# Single changes to a nanobody against mitochondrial Cx9C motif-containing protein 4

The target is mitochondrial Cx9C motif-containing protein 4 from leotiomyceta, possibly one domain of it.

Target sequence: MVSRANTSAWNAADSPQGVKDDLKTDPPCHSRACAIQDCLQKSNYSEDKCRSQVDALYECCNEFYKQNGDSASTVSCPKVSLLRLKMKQRAQGL

Starting nanobody, numbered sequentially along the chain: EVQLVESGGGLVQPGGSLTLSCAASGSTLNILTMAWYRQAPGKKRELVAGILFIGLPDYMDSVKGRFTISRDNAKNSVYLQMNSLRAEDTAVYYCAAGILRGRGKSTRYWGQGTLVTVSS

Predicted starting complex, target first:
Amino acid sequence: MVSRANTSAWNAADSPQGVKDDLKTDPPCHSRACAIQDCLQKSNYSEDKCRSQVDALYECCNEFYKQNGDSASTVSCPKVSLLRLKMKQRAQGL
Amino acid sequence: EVQLVESGGGLVQPGGSLTLSCAASGSTLNILTMAWYRQAPGKKRELVAGILFIGLPDYMDSVKGRFTISRDNAKNSVYLQMNSLRAEDTAVYYCAAGILRGRGKSTRYWGQGTLVTVSS
């Protein structure tokens, strides 16, 4: 495996820090999107095995939209309408 | 219902190139992943390349540097550019799309497959 030449440590064991730190990345929430990709790689793209990583991304994305408004965007997050549906379902125990 | 339609397979000489395409049909699709799998005769289906909705690709080791996966989210489409093809790349190639649903469920949809034959 060819290691990366630059100083990006982002593909290694990324920061376990909370949502606040993950909103500071460029793009916002990027570390949580990459955590999904790492899980998918390890599970041969078995999406059901990566549900917790997806949920963690949605939590970061929810905070992103709270801070930046519904018209904001980041490539790491789904559209705000889908995100809100998923978060409502989680709040209802779904 | 989501339907996946592949195209671009065919017969090619070693060292040649092909581009596979796959479009997912359906309204308002929230597709988390798109991927290409392949199955050679007598072998299990294997992941060739996958791509997350944010454009992060992944490849099996044997195709790295030769294949490039890309996706067009506006068209719900995924592409596989295959260069420097080898006889061992001969297989039926399947497009797959993963949609994550609530309550931890996901649904994976498969295309019917497109045959790639690499032969002199």
């Amino acid at each position: 495996m060819v290691s990366r030449a630059n100083t990006s440590a982002w593909n290694a064991a990324d920061s376990p820090q909370g949502v606040k730190d993950d909103l500071k990345t460029d793009p916002p929430c990027h570390s949580r999107a990459c955590a999904i990709q790492d899980c998918l790689q390890k599970s041969n793209y078995s999406e059901d095995k990566c549900r917790s990583q997806v949920d963690a991304l949605y939590e970061c994305c929810n905070e992103f939209y709270k801070q930046n408004g519904d018209s904001a965007s980041t490539v790491s997050c789904p559209k705000v309408s889908l995100l809100r549906l998923k978060m409502k379902q989680r709040a209802q125990g779904l | 219902e989501v339907q996946l339609v592949e195209s671009g397979g065919g017969l090619v000489q070693p060292g040649g190139s092909l581009t596979l395409s796959c479009a997912a049909s359906g309204s308002t699709l929230n597709i988390l992943t798109m991927a290409w799998y392949r199955q050679a005769p007598g072998k299990k289906r294997e992941l060739v390349a996958g791509i997350l909705f944010i454009g992060l690709p992944d490849y099996m080791d044997s195709v790295k540097g030769r294949f490039t996966i890309s996706r067009d989210n506006a068209k719900n489409s995924v592409y596989l550019q295959m260069n420097s093809l080898r006889a061992e790349d001969t297989a039926v190639y399947y497009c797959a799309a993963g949609i994550l649903r609530g309550r931890g469920k996901s649904t994976r949809y498969w295309g019917q497959g497109t045959l790639v034959t690499v032969s002199s």

All structures and binding outcomes here come from computation, not measurement.

Trial 1. R108L changes the binder's CDR3 residue Arg108, which forms a salt bridge with target Glu47 and a hydrogen bond to the Tyr45 backbone. Predicted affinity decreases relative to the reference, the best design so far and here the starting nanobody. The variant has no reliable pose, plausibly because leucine can supply neither polar interaction.

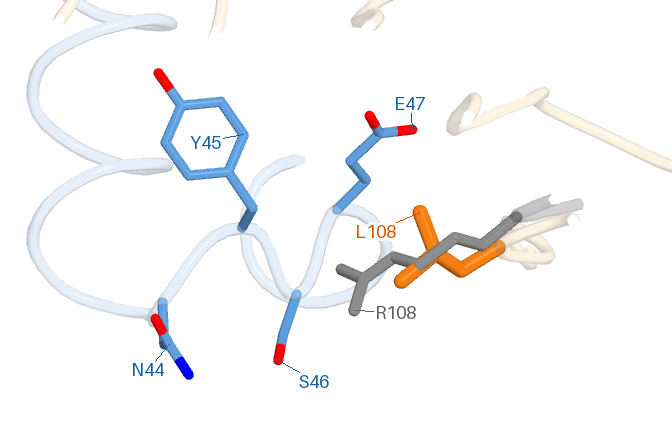
R108L is shown with the old side chain in gray, the new one in orange, and target Asn44, Tyr45, Ser46 and Glu47 in blue. Each close-up shows one of several predicted models, with close polar atoms joined by dashes; only those that persist from model to model count as bonds in the text.

Trial 2. S106H replaces a CDR3 serine that lies against target Asp48 and hydrogen-bonds to it through both backbone and side chain. With this change, binding is expected to be reduced. The binder cannot be placed with confidence; an imidazole ring may be too bulky for the space the hydroxyl occupies.

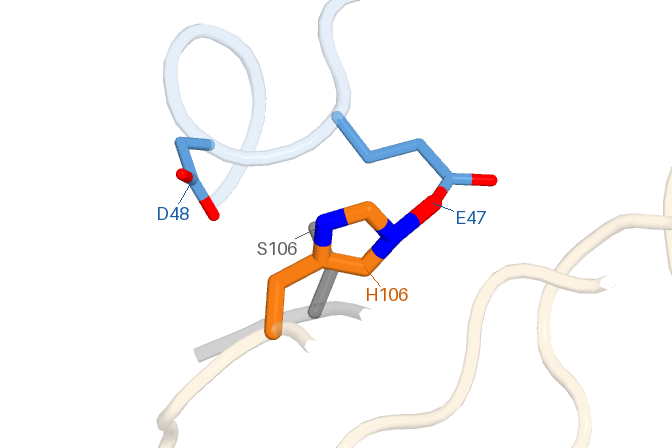
S106H is shown with target Glu47 and Asp48.

Trial 3. L52R changes a CDR2 leucine resting on Ile36 in a target helix. The variant is predicted to underperform the reference. No dependable binding arrangement emerges, and the likely difficulty is burying a charge against a nonpolar surface.

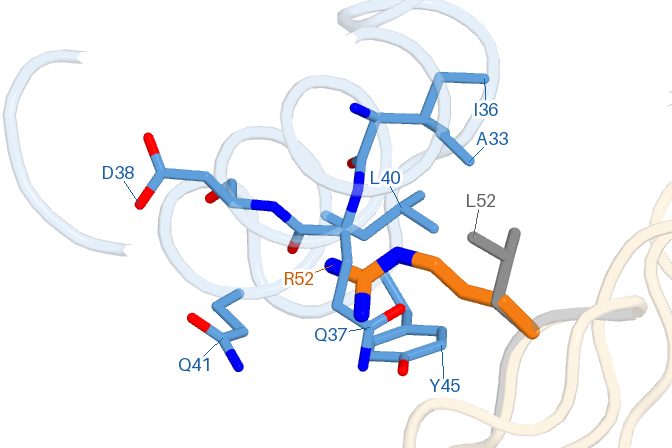
L52R is superimposed on the earlier pose, near target Ile36, Gln37 and Leu40.

Trial 4. N30S shortens a CDR1 asparagine that contacts target Leu82. Computed affinity is higher, and the variant becomes the reference. Ser30 only grazes target Lys86, but binder Leu100 gains contact with Asp48, and the binder's Gly102 backbone bonds to Arg51 and Leu94. The bond from binder Gly50 to Tyr45 is lost. The benefit may be indirect, with a smaller residue letting CDR3 settle against the target.

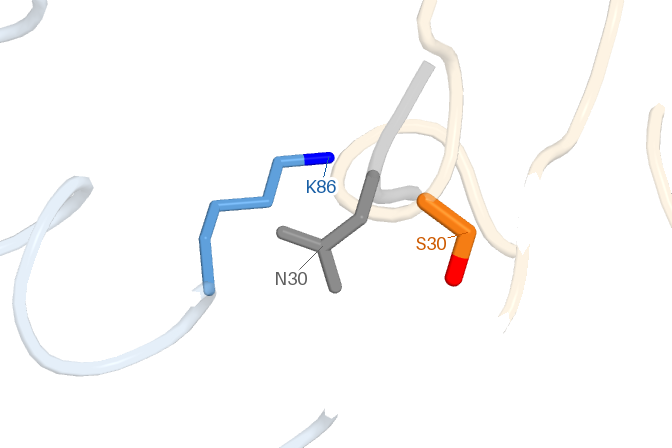
N30S is shown near target Lys86, with the old binder superimposed on the new pose.

Trial 5. D58S replaces a CDR2 aspartate that hydrogen-bonds to target Gln41. Modelled binding rises, and the change joins N30S in the reference. Ser58 lies against Gln41 and bonds to target Gln37 and Tyr45. Elsewhere, target Asp48 gains a bond from the binder's Ser106 backbone and loses contact with Leu100. A compact hydroxyl probably suits the uncharged polar patch better than a carboxylate.

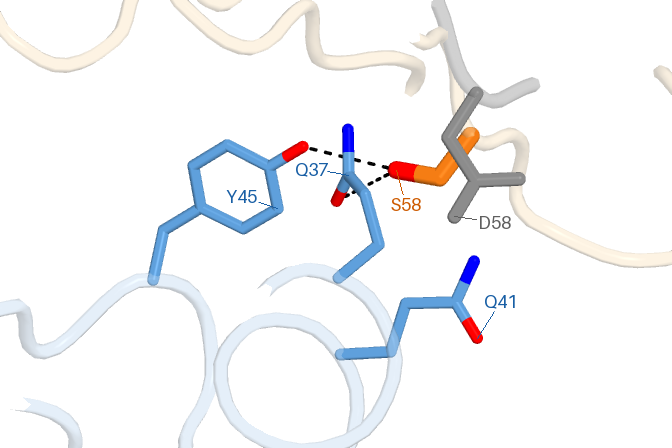
D58S is shown with target Gln37, Gln41 and Tyr45.

Trial 6. S30R changes the CDR1 serine that lightly touches target Lys86. The predicted result is far worse. Arg30 makes only glancing contact with target Lys86, Gln89 and Leu94. Binder Leu100 regains Asp48, but Ser106 loses both hydrogen bonds to it. Added bulk, or a positive charge near Lys86, may disturb how the binder sits.

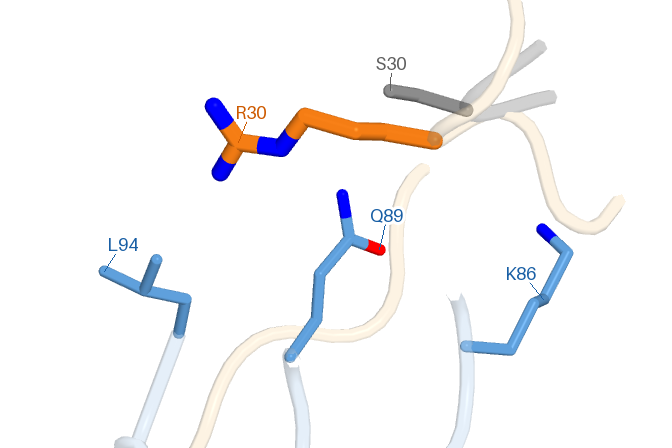
S30R is shown with target Lys86, Gln89 and Leu94.

Trial 7. R101L replaces a CDR3 arginine that contacts target Leu94 and bonds through its backbone to Arg51. Predicted affinity decreases relative to the reference. Leu101 keeps both interactions, so the contacts do not explain the decline.

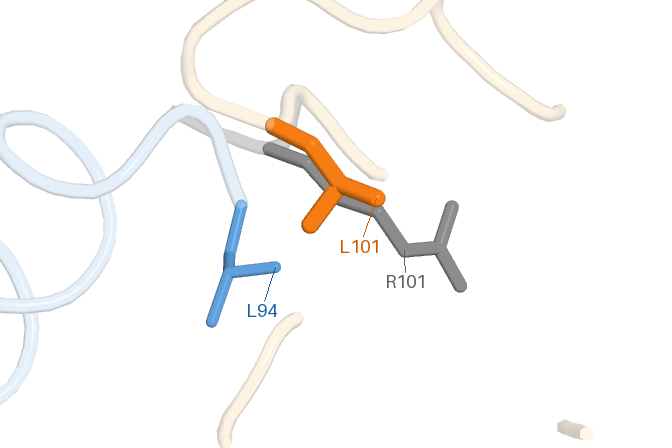
R101L is shown with target Leu94.

Trial 8. L32V shortens a CDR1 leucine seated against target Glu47 and Val54. Binding is expected to be greatly reduced. The pose shifts, leaving Val32 just brushing target Lys86. Valine is also hydrophobic, which suggests that leucine's reach or shape helps position the binder.

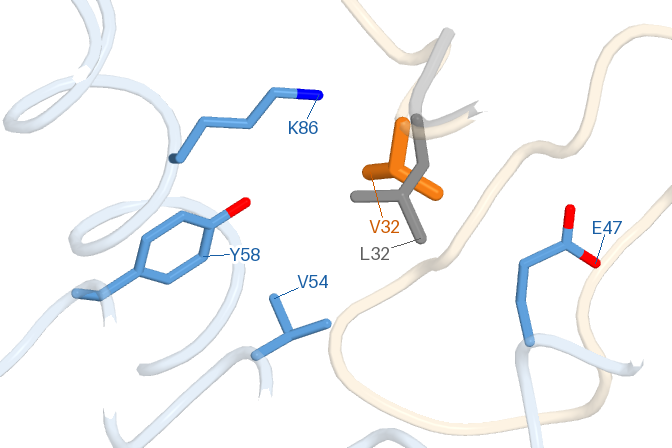
L32V is shown with target Glu47, Val54, Tyr58 and Lys86.

Trial 9. R101Q returns to binder Arg101, with its contact on target Leu94 and backbone bond to Arg51. In the prediction, the variant underperforms the reference. Gln101 retains the bond but loses Leu94. Since leucine keeps that contact and also falls short, the missing positive charge may matter more.

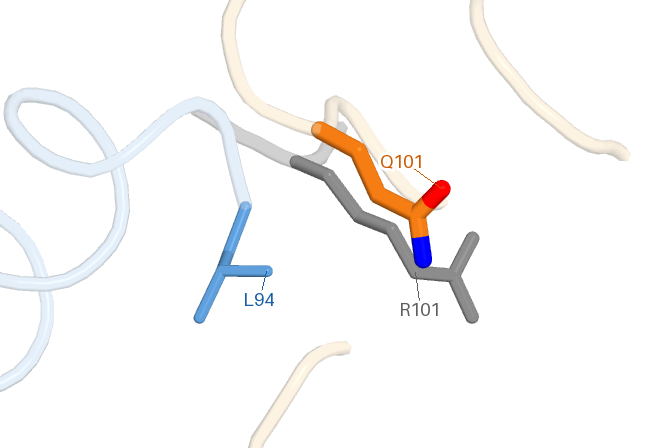
R101Q is shown with target Leu94.

Trial 10. L56S changes a CDR2 leucine that covers target Ala33, Cys34 and Gln37 and bonds to Gln37 through its backbone. Computed affinity is lower than that of the reference. Ser56 keeps only the hydrogen bond, while target Asp48 gains contact with binder Leu100 and loses its bond to the Ser106 backbone. Serine is probably too small and polar to cover this helix surface.

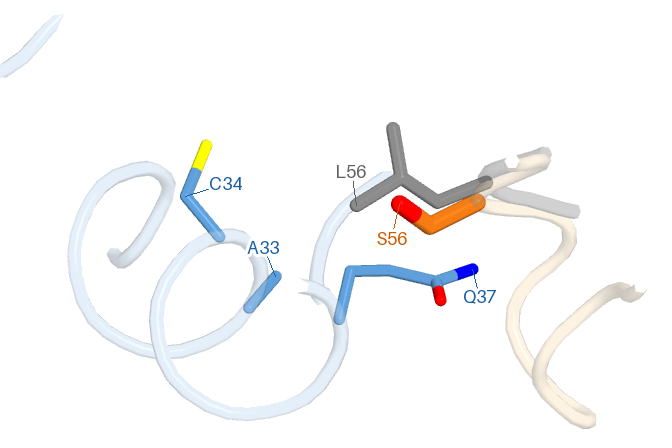
L56S is shown with target Ala33, Cys34 and Gln37.

Trial 11. R101A trims the binder arginine that touches target Leu94 and bonds through its backbone to Arg51. Modelled binding falls. The backbone bond survives, but the Leu94 contact disappears, as does that between binder Arg103 and target Gly93. All three uncharged replacements fall short, consistent with a role for arginine's charge or length.

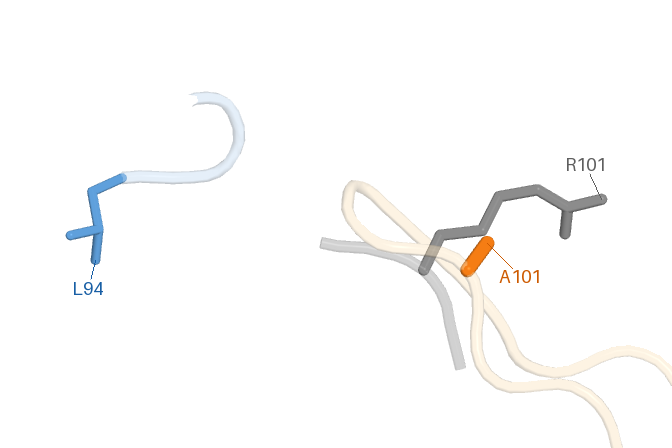
R101A is shown with target Leu94.

Trial 12. S106K replaces the CDR3 serine whose backbone and hydroxyl both bond to target Asp48. The prediction is much worse. No trustworthy pose results, although lysine could in principle pair with the nearby acids. Together with the histidine result, this suggests that small size matters more here than complementary charge.

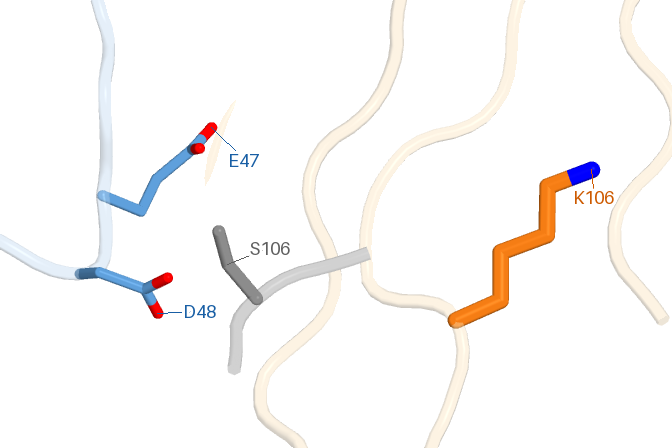
S106K is superimposed on the earlier pose, beside target Glu47 and Asp48.

Trial 13. L100I changes a CDR3 leucine nestled among target Glu47, Arg51 and Val54. Predicted affinity decreases sharply relative to the reference. Ile100 still meets Glu47 and Arg51 but no longer reaches Val54. Branching closer to the backbone likely spoils the fit despite the same side-chain volume.

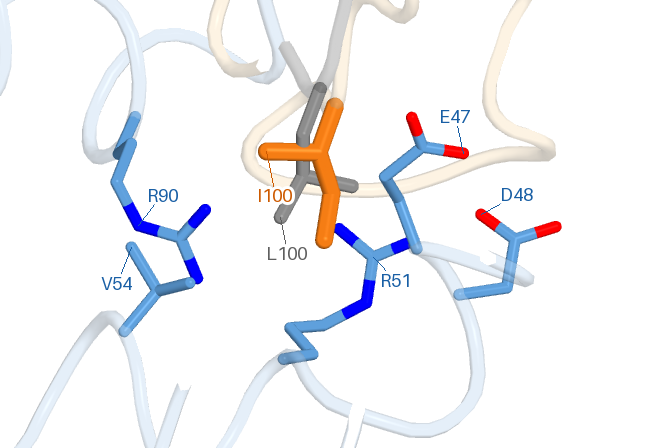
L100I is shown with target Glu47, Asp48, Arg51, Val54 and Arg90.

Trial 14. L52F replaces the CDR2 leucine that rests on target Ile36. Binding is expected to be enhanced, and the change enters the reference. Phe52 spans target Ile36, Leu40 and Val54, apparently filling the hydrophobic patch more completely. In CDR1, Leu29 gains contact with target Leu85, Ser30 bonds to Gln89, and the Ile31 backbone bonds to Lys86. In exchange, binder Leu32 leaves Val54, Ala35 leaves Tyr45, and Leu56 loses its backbone bond to Gln37.

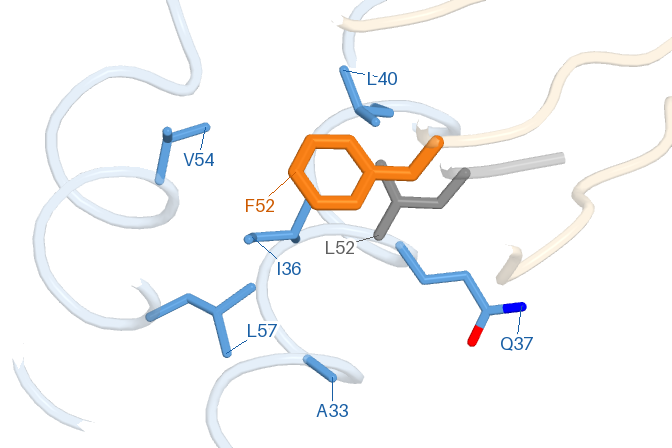
L52F is shown with target Ile36, Leu40, Val54 and neighboring residues.

Trial 15. I54T changes a CDR2 isoleucine lying against target loop residues Ser76 and Pro78. The variant is predicted to underperform the reference by a wide margin. Thr54 scarcely reaches either residue, and binder Leu100 loses contact with target Arg90. The loop seems to need the larger, nonpolar side chain.

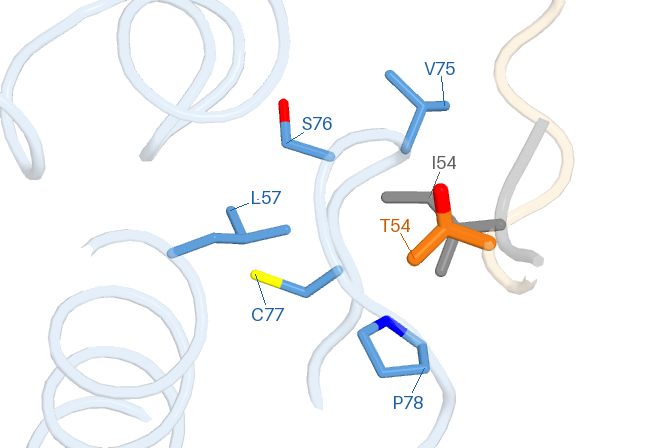
I54T is shown with target Leu57 and Val75 through Pro78.

Trial 16. R108K replaces the CDR3 arginine that pairs with target Glu47 and bonds to the Tyr45 backbone. Computed affinity is similar, and the reference keeps arginine. Lys108 preserves both interactions, though binder Ser106 loses a hydrogen bond to Glu47. Set against the leucine result, this suggests that the position needs a positively charged hydrogen-bond donor.

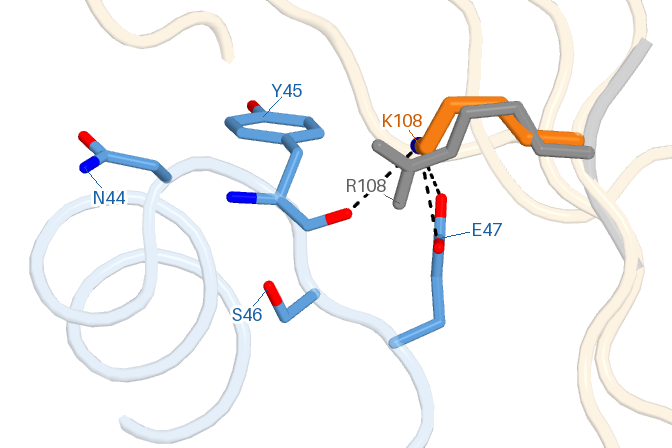
R108K is shown with target Asn44, Tyr45, Ser46 and Glu47.

Trial 17. F53E changes a CDR2 phenylalanine in contact with target Tyr58, Pro78, Leu82 and Lys86. Modelled binding falls steeply. Glu53 bonds to Tyr58 and forms a salt bridge with Lys86 but gives up Pro78 and Leu82. Binder Leu29 and Gly102 lose backbone bonds to Lys86 and Arg90, respectively, and Leu32 parts from Glu47. The new polar contacts probably cannot compensate for the lost aromatic packing.

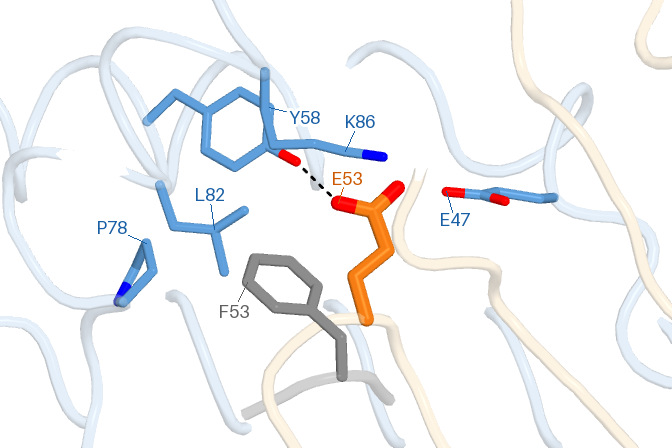
F53E is shown with target Glu47, Tyr58, Pro78, Leu82 and Lys86.

The best design carries N30S, L52F and D58S. It is predicted to bind far better than the starting nanobody, with a confidently modelled interface.

Final sequence: EVQLVESGGGLVQPGGSLTLSCAASGSTLSILTMAWYRQAPGKKRELVAGIFFIGLPSYMDSVKGRFTISRDNAKNSVYLQMNSLRAEDTAVYYCAAGILRGRGKSTRYWGQGTLVTVSS

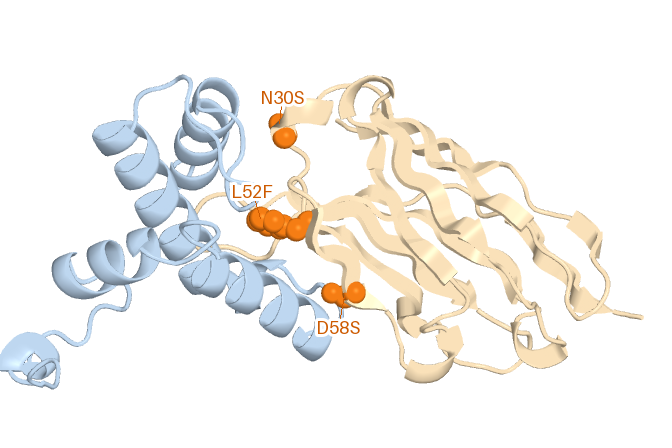
The final complex shows the target in pale blue, the binder in pale orange, and side chains that differ from the start as orange spheres.

Against this target, the predictions favor a hydrophobic CDR2. Binder Phe52 covers target Ile36, Leu40 and Val54, while Phe53 lies among Tyr58, Pro78, Leu82 and Lys86. Binder Ile54 meets the Ser76 and Pro78 loop, and Leu56 covers Ala33 and Gln37. At binder positions 32 and 100, leucine is strongly preferred to the close relatives tried.

At target Glu47, the predictions favor arginine or lysine at binder position 108 and a small hydrogen-bonding serine at 106. They also favor serine at 30 and 58, bonding to target Gln89 and Tyr45, and arginine at 101, which meets target Gln92 in the final model. They argue against charge in the hydrophobic sites at 52 and 53, smaller polar residues at 54 and 56, bulky residues at 30 and 106, branching near the backbone at 32 and 100, and loss of the positive side chains at 101 and 108.